Client: The target is a bacterial acyltransferase: MHLICADKAEIKIGDNVRFANGFQHIGCSNGIRIGNNVLVAAFVHINDGNHKYVDIDIPIINQGSYSKGKIKIGNNVWIGHSAHILGGVEIGDNVVIGAGAVVTRNIPPFSVAVGNPARVIKKYDKGIKKWIRV

My starting nanobody, numbered sequentially along its chain, is: QVQLVESGGGLVQAGGSLRLSCAASGFTLDDTFMYWYRQAPGKEREWVAAIDTRDGSAEYADSVKGRFTISRDNAKNTVYLQMNSLKPEDTAVYYCYVNEDDLYWGQGTQVTVSA

Predicted structure:
């Protein structure tokens, strides 16, 4: 696991969080919070940083960086193998992120999200206690 | 310090209504999910509703969908749960919850629905 945190930024990790064998990258320039009971599979990338690129008169490498906002990951979350979690994203409680997913938007609680960009494909129906395709 | 304070609970007859409030302090209510959970005696705490305070979009447990409405007033730093058509099985302690720079729970407010 590779952890990089900028000055005055913070990575907080709750209880019963497991990082699978293999490489994960957690890059923090604003803030990253992971809740309780979280499974982080191999080759997961969690990074709240970004690069500026919009001024065509300045080489991109010289335009600097920023964060779109903190990353917040809730309780009881499974982040699938090779998933990418980007800045400003909040993942709600009781969420599954599919393998290889690129999460660019908030994922509401009780959801399964997959793909690039990640989209919700299942929701948990507590009335019948089943995951239902949406 | 982040704090959540629930209010508005009480005793009500079946078919009645209550409005719960969750007053937040120590952070600004405009960039996070906010949640309502409940716990009936002898049962595990269960999710009731969630709101994305950024755009007001809401999600509900199927047991309360159509009867309960979660809303927010970001200017008052407050989240609400409007509970209509209440049933005895809605009897529980209701908790407000947020994942901010840590995981925060309110102390809860009792809702009792009599037959």
């Amino acid at each position: 696991m590779h952890l990089i945190c900028a000055d005055k930024a913070e990575i907080k990790i709750g209880d019963n969080v497991r990082f699978a064998n293999g490489f994960q990258h957690i890059g923090c320039s604003n803030g990253i919070r992971i809740g309780n009971n979280v499974l982080v599979a191999a080759f997961v990338h969690i990074n709240d940083g970004n690069h500026k690129y919009v001024d065509i008169d300045i080489p991109i490498i010289n335009q600097g960086s920023y964060s779109k906002g903190k990353i917040k990951i809730g309780n009881n979350v499974w982040i699938g193998h090779s998933a990418h979690i980007l800045g400003g994203v909040e993942i709600g409680d009781n969420v599954v992120i599919g393998a290889g997913a690129v999460v660019t938007r908030n994922i509401p609680p009780f959801s399964v999200a997959v793909g690039n960009p990640a989209r919700v494909i299942k929701k948990y129906d507590k009335g019948i206690k089943k995951w239902i395709r949406v | 310090q982040v704090q959540l304070v629930e209010s508005g609970g009480g005793l009500v007859q079946a078919g009645g209504s209550l409005r719960l409030s969750c007053a937040a302090s120590g952070f600004t209510l405009d960039d996070t999910f906010m949640y309502w959970y409940r716990q009936a005696p002898g049962k595990e705490r269960e999710w009731v509703a969630a709101i994305d305070t950024r755009d007001g979009s809401a999600e509900y447990a199927d047991s309360v969908k159509g009867r309960f409405t979660i809303s927010r007033d970001n200017a008052k730093n407050t989240v609400y749960l409007q509970m209509n058509s209440l049933k005895p099985e809605d009897t529980a302690v209701y908790y407000c919850y947020v994942n901010e720079d840590d995981l925060y729970w309110g102390q809860g407010t009792q809702v009792t629905v009599s037959a």

Consultant: Every structure and every shift in binding here comes from computation, with nothing measured.

Client: Take Y to H at position 35 and E to D at position 100. The binder's Y35, in CDR1, hydrogen-bonds to the backbone of target D93 and rests on P109. Its E100, in CDR3, forms a salt bridge with target K72.

Consultant: This variant is predicted to impair binding severely, and no reliable pose emerges. Both new side chains are shorter, so either might fall short of its partner.

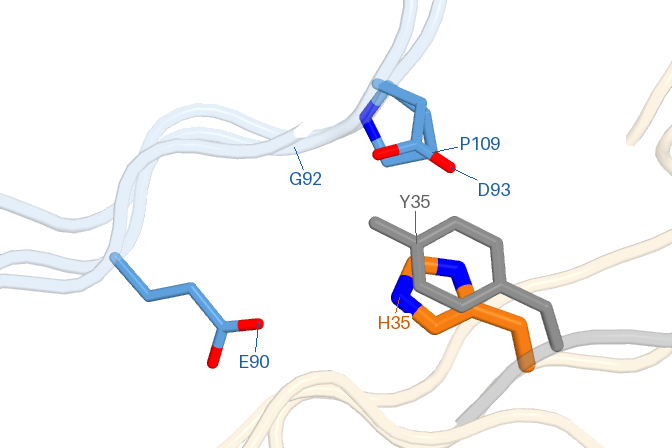
Y to H at position 35 near target E90, D93 and P109, with the old side chain gray, the new one orange and target residues blue. The close-ups each come from a single predicted structure, whose polar contacts are dashed; the description keeps to bonds found in a majority of the models.

Client: What about F to N at position 33 with Y to F at position 35? The binder's F33, in CDR1, lies against target E90, G92 and N106 through P108, and its backbone hydrogen-bonds to E90.

Consultant: It comes out behind in the prediction, with its placement uncertain. N gives up a broad aromatic surface, and F lacks the hydroxyl that tyrosine offers the backbone of target D93. Either loss could matter.

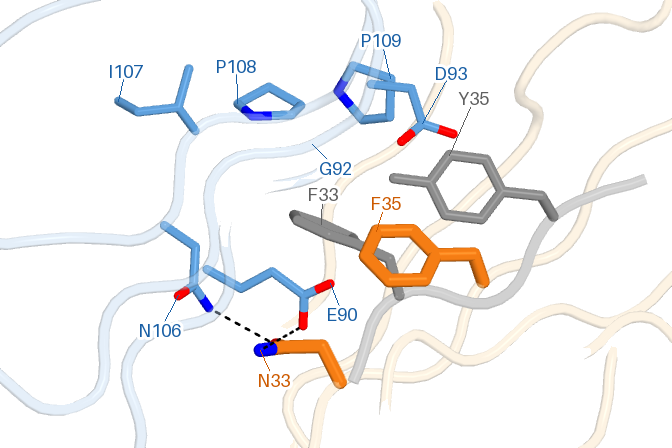
F to N at position 33 and Y to F at position 35, near target E90, D93, P108 and P109.

Client: In CDR3, consider D to M at position 101 and L to D at position 103. The binder's D101 hydrogen-bonds through its backbone to target K12, while its L103 only grazes target R33, N36 and N75.

Consultant: The modelled interaction gets stronger, and this becomes the working design. M101 keeps the backbone bond and settles against target G31, I32, R33 and K70. D103 forms a salt bridge with target R33 and hydrogen-bonds to N36 and N75. Elsewhere, the binder's E46 pairs with target K126 and its N99 bonds to target R33, though its R54 loses a salt bridge to target E90.

Methionine probably suits the greasy stems of arginine and lysine, while aspartate suits a polar, positive spot that leucine hardly uses. The two share the credit.

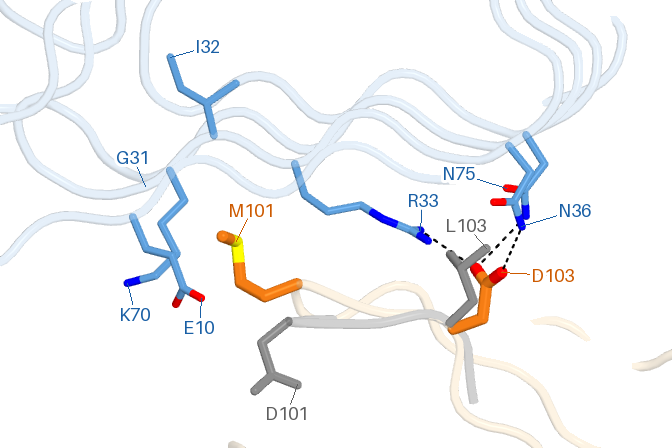
D to M at position 101 and L to D at position 103, near target R33, N36, K70 and N75.

Client: Building on that, how about R to N at position 54 and D to E at position 102? The binder's R54, in CDR2, now just brushes target N106, and its D102 forms a salt bridge with target R33.

Consultant: The variant badly underperforms in silico and has no dependable pose. The contacts don't explain so large a drop, since R54 touches little and E keeps the negative charge.

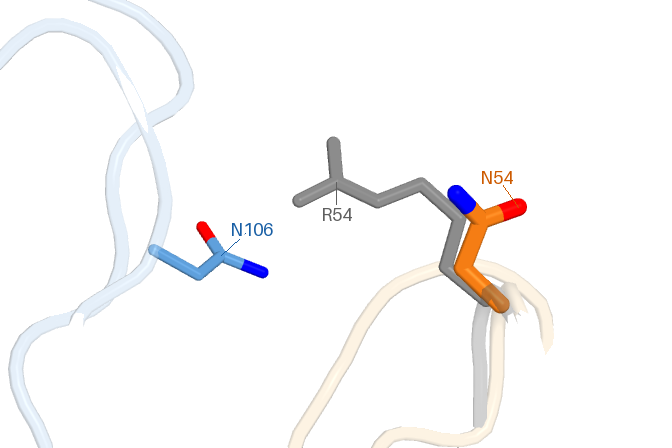
R to N at position 54 near target N106, overlaid on the working design's pose.

Client: And Y to N at position 35 with R to H at position 54? That tyrosine sits against target D93 and P109, while the arginine skims target N106.

Consultant: Predicted binding weakens sharply, leaving the pose unresolved. Asparagine can hydrogen-bond but lacks tyrosine's reach and ring, a plausible cause, although position 54 may contribute.

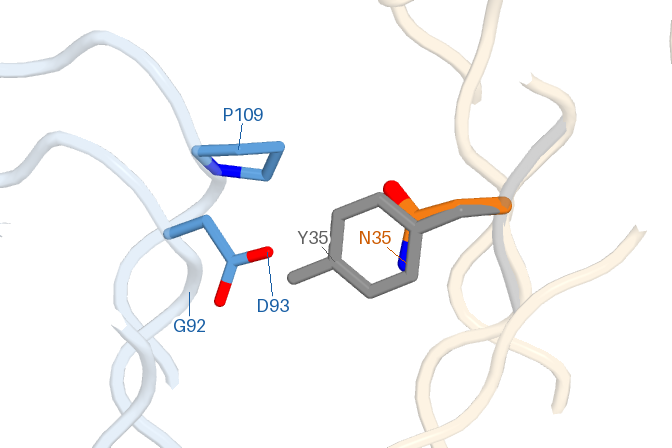
Y to N at position 35 near target G92, D93 and P109, overlaid on the working design's pose.

Client: Suppose we make T to K at position 32 and R to T at position 54. The binder's T32, in CDR1, hydrogen-bonds to target K72 and E90, whereas its R54 has only that light touch.

Consultant: That falls far behind in the prediction, with no settled pose. Threonine's small hydroxyl can both donate and accept hydrogen bonds. Lysine only donates, and it may crowd and repel target K72. The effect of position 54 can't be separated out.

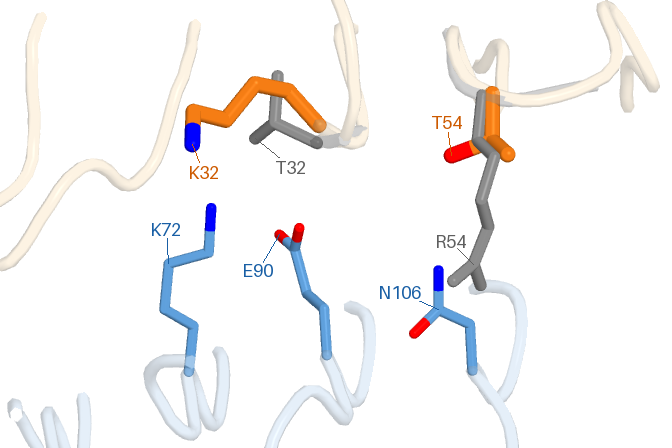
T to K at position 32 and R to T at position 54, near target K72, E90 and N106, overlaid on the working design's pose.

Client: How does F to L at position 33 do with Y to F at position 97? The binder's F33 covers the patch around target I107, and its Y97, in CDR3, hydrogen-bonds to target N75.

Consultant: The modelled interaction gets much weaker, and the binder can't be placed reliably. Both changes look mild, but leucine lacks a flat ring and phenylalanine lacks the hydroxyl, so staying hydrophobic may not be enough.

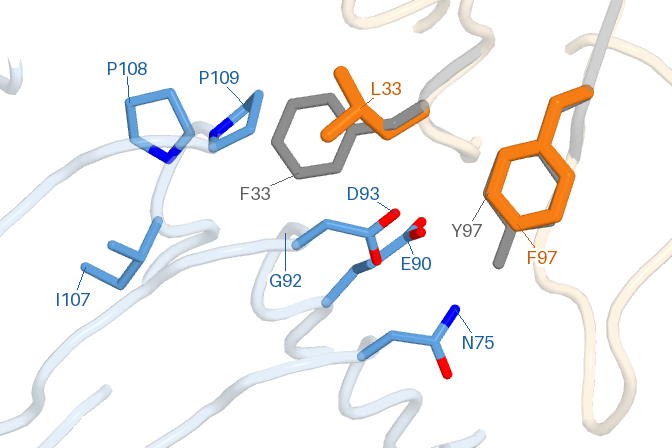
F to L at position 33 and Y to F at position 97, near target N75, E90 and I107, overlaid on the working design's pose.

Client: What of Y to L at position 35 and Y to P at position 97? These tyrosines hydrogen-bond to the target's D93 backbone and N75, respectively.

Consultant: They are predicted to weaken binding greatly, and no convincing complex results. Neither new side chain can hydrogen-bond, and proline may also distort the strand leading into CDR3.

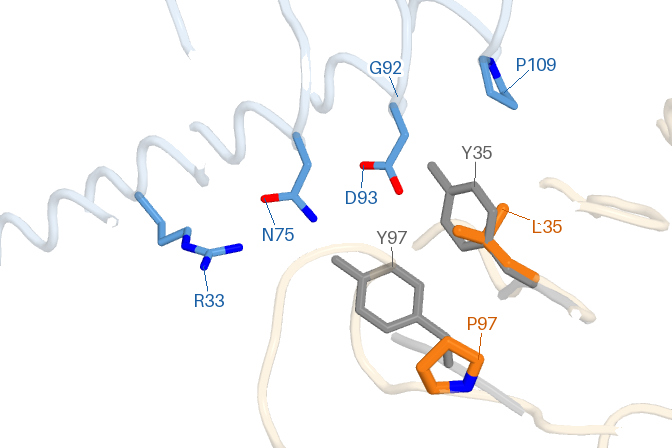
Y to L at position 35 and Y to P at position 97, near target N75, D93 and P109, overlaid on the working design's pose.

Client: Try T to Y at position 32 with F to N at position 33. Both original residues contact target E90, with the threonine also reaching K72 and the phenylalanine N106 through P108.

Consultant: In silico it underperforms by a wide margin, without a trustworthy pose. Moving the ring along by one residue probably crowds a small polar site while uncovering the neighboring patch.

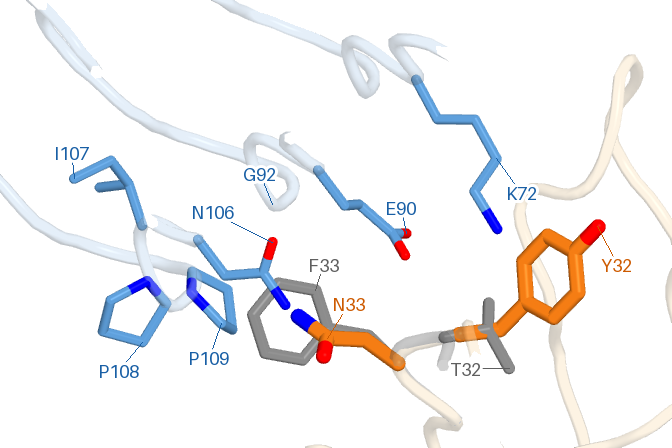
T to Y at position 32 and F to N at position 33, near target K72, E90 and P108, overlaid on the working design's pose.

Client: What happens with R to A at position 54 and M to W at position 101? The binder's R54 hardly meets target N106, and its M101 nestles against target G31 through R33 and K70.

Consultant: A steep loss of binding is predicted, and the pose is in doubt. Rigid, bulky tryptophan may not fit where methionine bends into place. Still, every variant replacing R54 so far fares poorly, so it may matter in ways its contacts don't show.

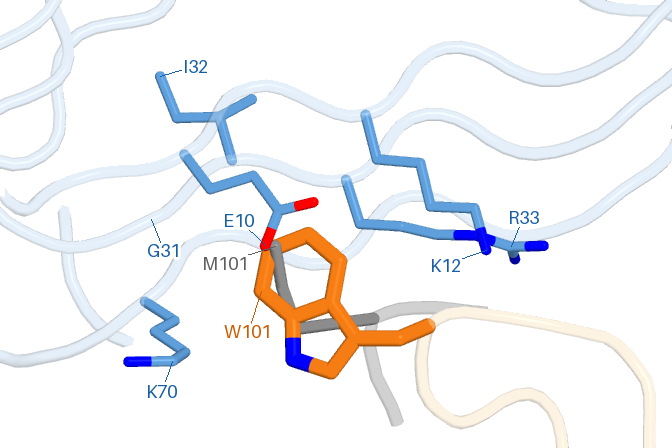
M to W at position 101 near target G31, I32, R33 and K70.

Client: In CDR2, take D to T at position 52 and E to D at position 59. The binder's D52 hydrogen-bonds to target N106. Its E59 leans on target P108 and forms a salt bridge with K123.

Consultant: Predicted binding is essentially unchanged, so the working design stays. T52 loses the hydrogen bond and only grazes target P108, while D59 keeps the salt bridge. Nearby contacts shuffle, with the binder's D31 bonding to target N106 in place of K72. Retaining the charge pair and compensating elsewhere may explain the tolerance.

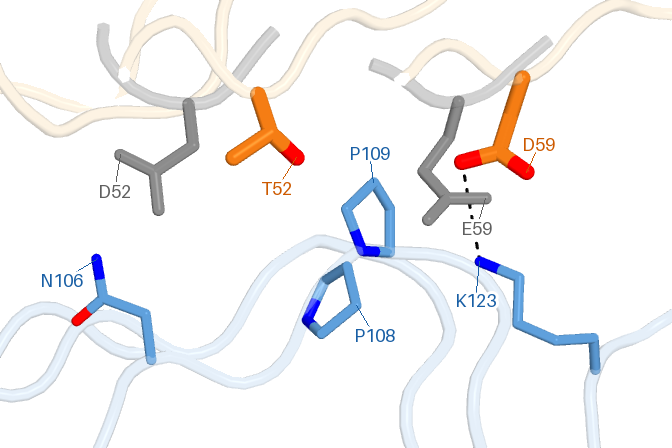
D to T at position 52 and E to D at position 59, near target N106, P108 and K123.

Client: How about D to Q at position 31 and M to A at position 101? The binder's D31, in CDR1, hydrogen-bonds through its backbone to target K72, and its M101 lies along target R33 and K70.

Consultant: This pair comes out far behind in the prediction, with no clear pose. Alanine would forfeit most of methionine's packing, while glutamine could in principle keep a backbone bond. That points toward position 101 without proving it.

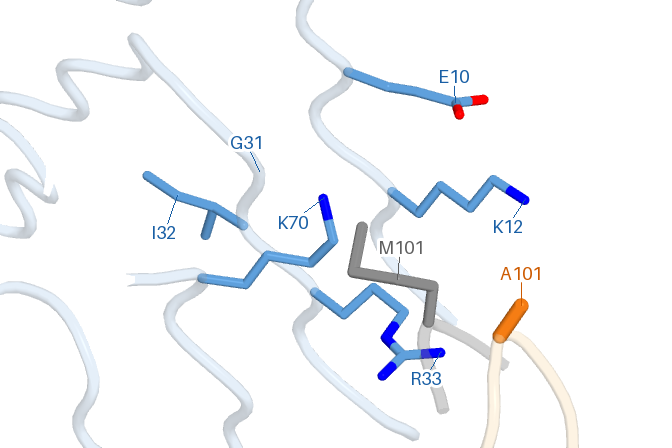
M to A at position 101 near target G31, I32, R33 and K70.

Client: And N to R at position 99 with M to D at position 101? The binder's N99, in CDR3, hydrogen-bonds to target R33 and the backbone of I73. The methionine packs against target R33 too.

Consultant: The modelled interaction weakens drastically, and no firm pose appears. Returning to aspartate presumably sacrifices methionine's packing, but this variant can't tell us what the arginine does by itself.

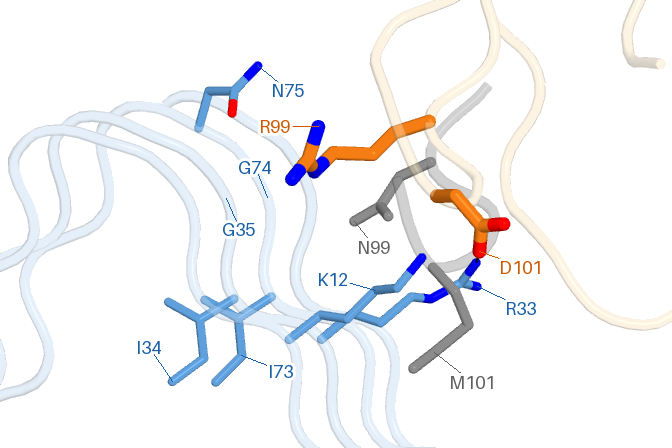
N to R at position 99 and M to D at position 101, near target K12, R33 and I73.

Client: What about D to N at position 31 with N to R at position 99? The old residues bond to target K72 and to target R33 and I73, respectively.

Consultant: This is predicted to strengthen binding greatly, and it becomes the working design. R99 stretches along target K72 and G74, bonds to K72 through its backbone, and forms salt bridges with E90 and D93. N31 hydrogen-bonds to the backbone of target G88. The binder's Y35 switches its hydrogen bond from target D93 to E90, and its E46 lets go of target K126.

A long positive side chain reaching that acidic pair likely outweighs its closeness to target R33, though N31 may contribute. The earlier loss with R99 evidently depends on the residues accompanying it.

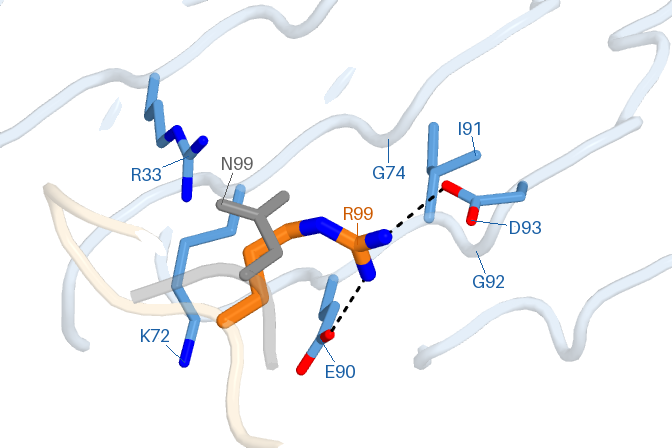
N to R at position 99 near target R33, K72, E90 and D93.

Client: From there, consider Y to R at position 35 and D to E at position 55. The binder's Y35 now bonds to target E90 and rests on P109. Its D55, in CDR2, has no lasting target contact.

Consultant: The variant underperforms heavily in silico, and its pose is unreliable. Position 35 is the likelier cause: arginine might seem to suit target E90, but it removes the ring from P109 and puts another positive charge near the binder's R99.

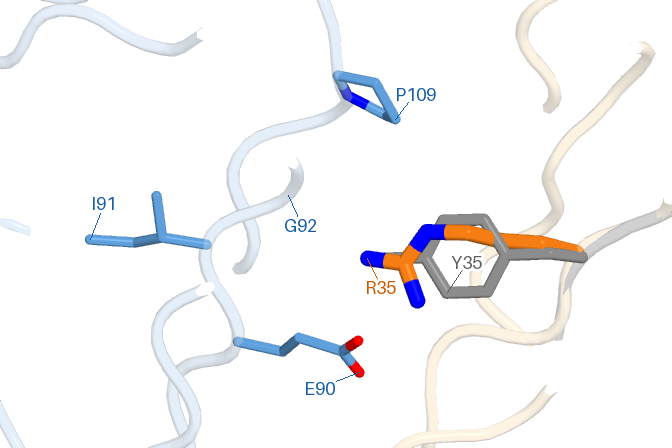
Y to R at position 35 near target E90, G92 and P109, overlaid on the working design's pose.

Client: What about Y to I at position 35 and R to F at position 99? Both old residues engage target E90, and the arginine also pairs with D93.

Consultant: Binding is predicted to be strongly impaired, with no credible pose. Neither hydrophobic replacement can satisfy those acidic side chains, which probably accounts for it.

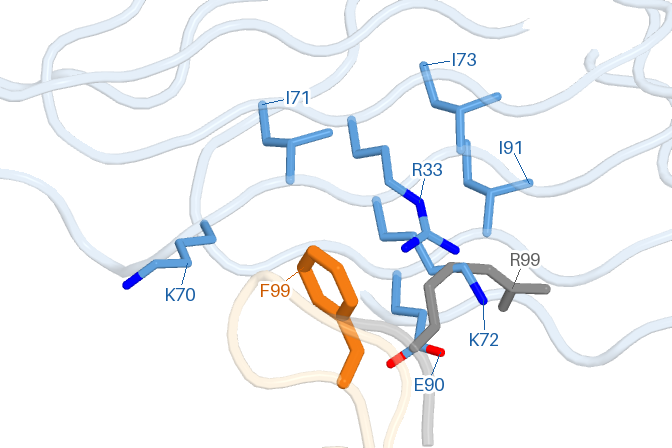
R to F at position 99 near target R33, K72 and E90.

Client: Which design is best overall?

Consultant: The one carrying D to N at position 31, N to R at position 99, D to M at position 101 and L to D at position 103. It comes out far ahead of the start in the prediction, with a confidently modelled interface.

Its sequence is: QVQLVESGGGLVQAGGSLRLSCAASGFTLDNTFMYWYRQAPGKEREWVAAIDTRDGSAEYADSVKGRFTISRDNAKNTVYLQMNSLKPEDTAVYYCYVREMDDYWGQGTQVTVSA

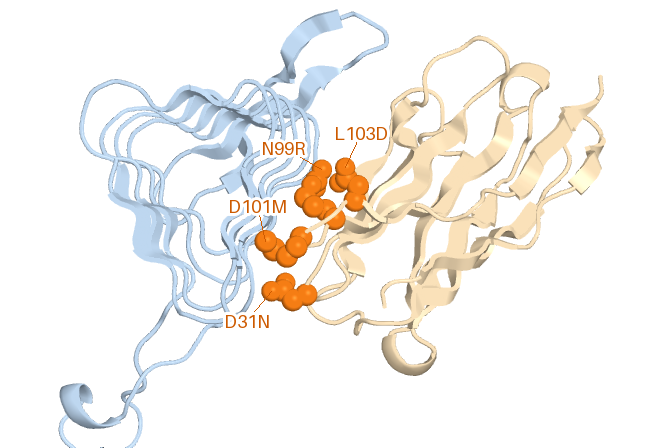
The whole final complex, with the target pale blue, the binder pale orange and side chains that differ from the start as orange spheres.

Client: So what does this target want from a binder?

Consultant: The predictions favor matching its charged patches while covering the surfaces between them. In CDR3, they favor arginine at 99 for target E90 and D93, flexible methionine at 101 against target R33 and K70, and acids at 100, 102 and 103 for target K72, K12 and R33.

In CDR1, they favor small, polar threonine at 32, phenylalanine at 33 over target N106 through P108, and tyrosine at 35, which both bonds to target E90 and covers P109. The binder's framework adds Y37 against target D93 and W47 against target P109 and F110. CDR2 looks more forgiving at 52 and 59, where either acid at 59 reaches target K123.

The predictions argue against removing the CDR1 rings, enlarging position 32, making 99 hydrophobic, or putting something tiny or bulky at 101. They also suggest caution in replacing the binder's R54 or Y97. Because the changes all come in pairs, each single-position preference remains an inference.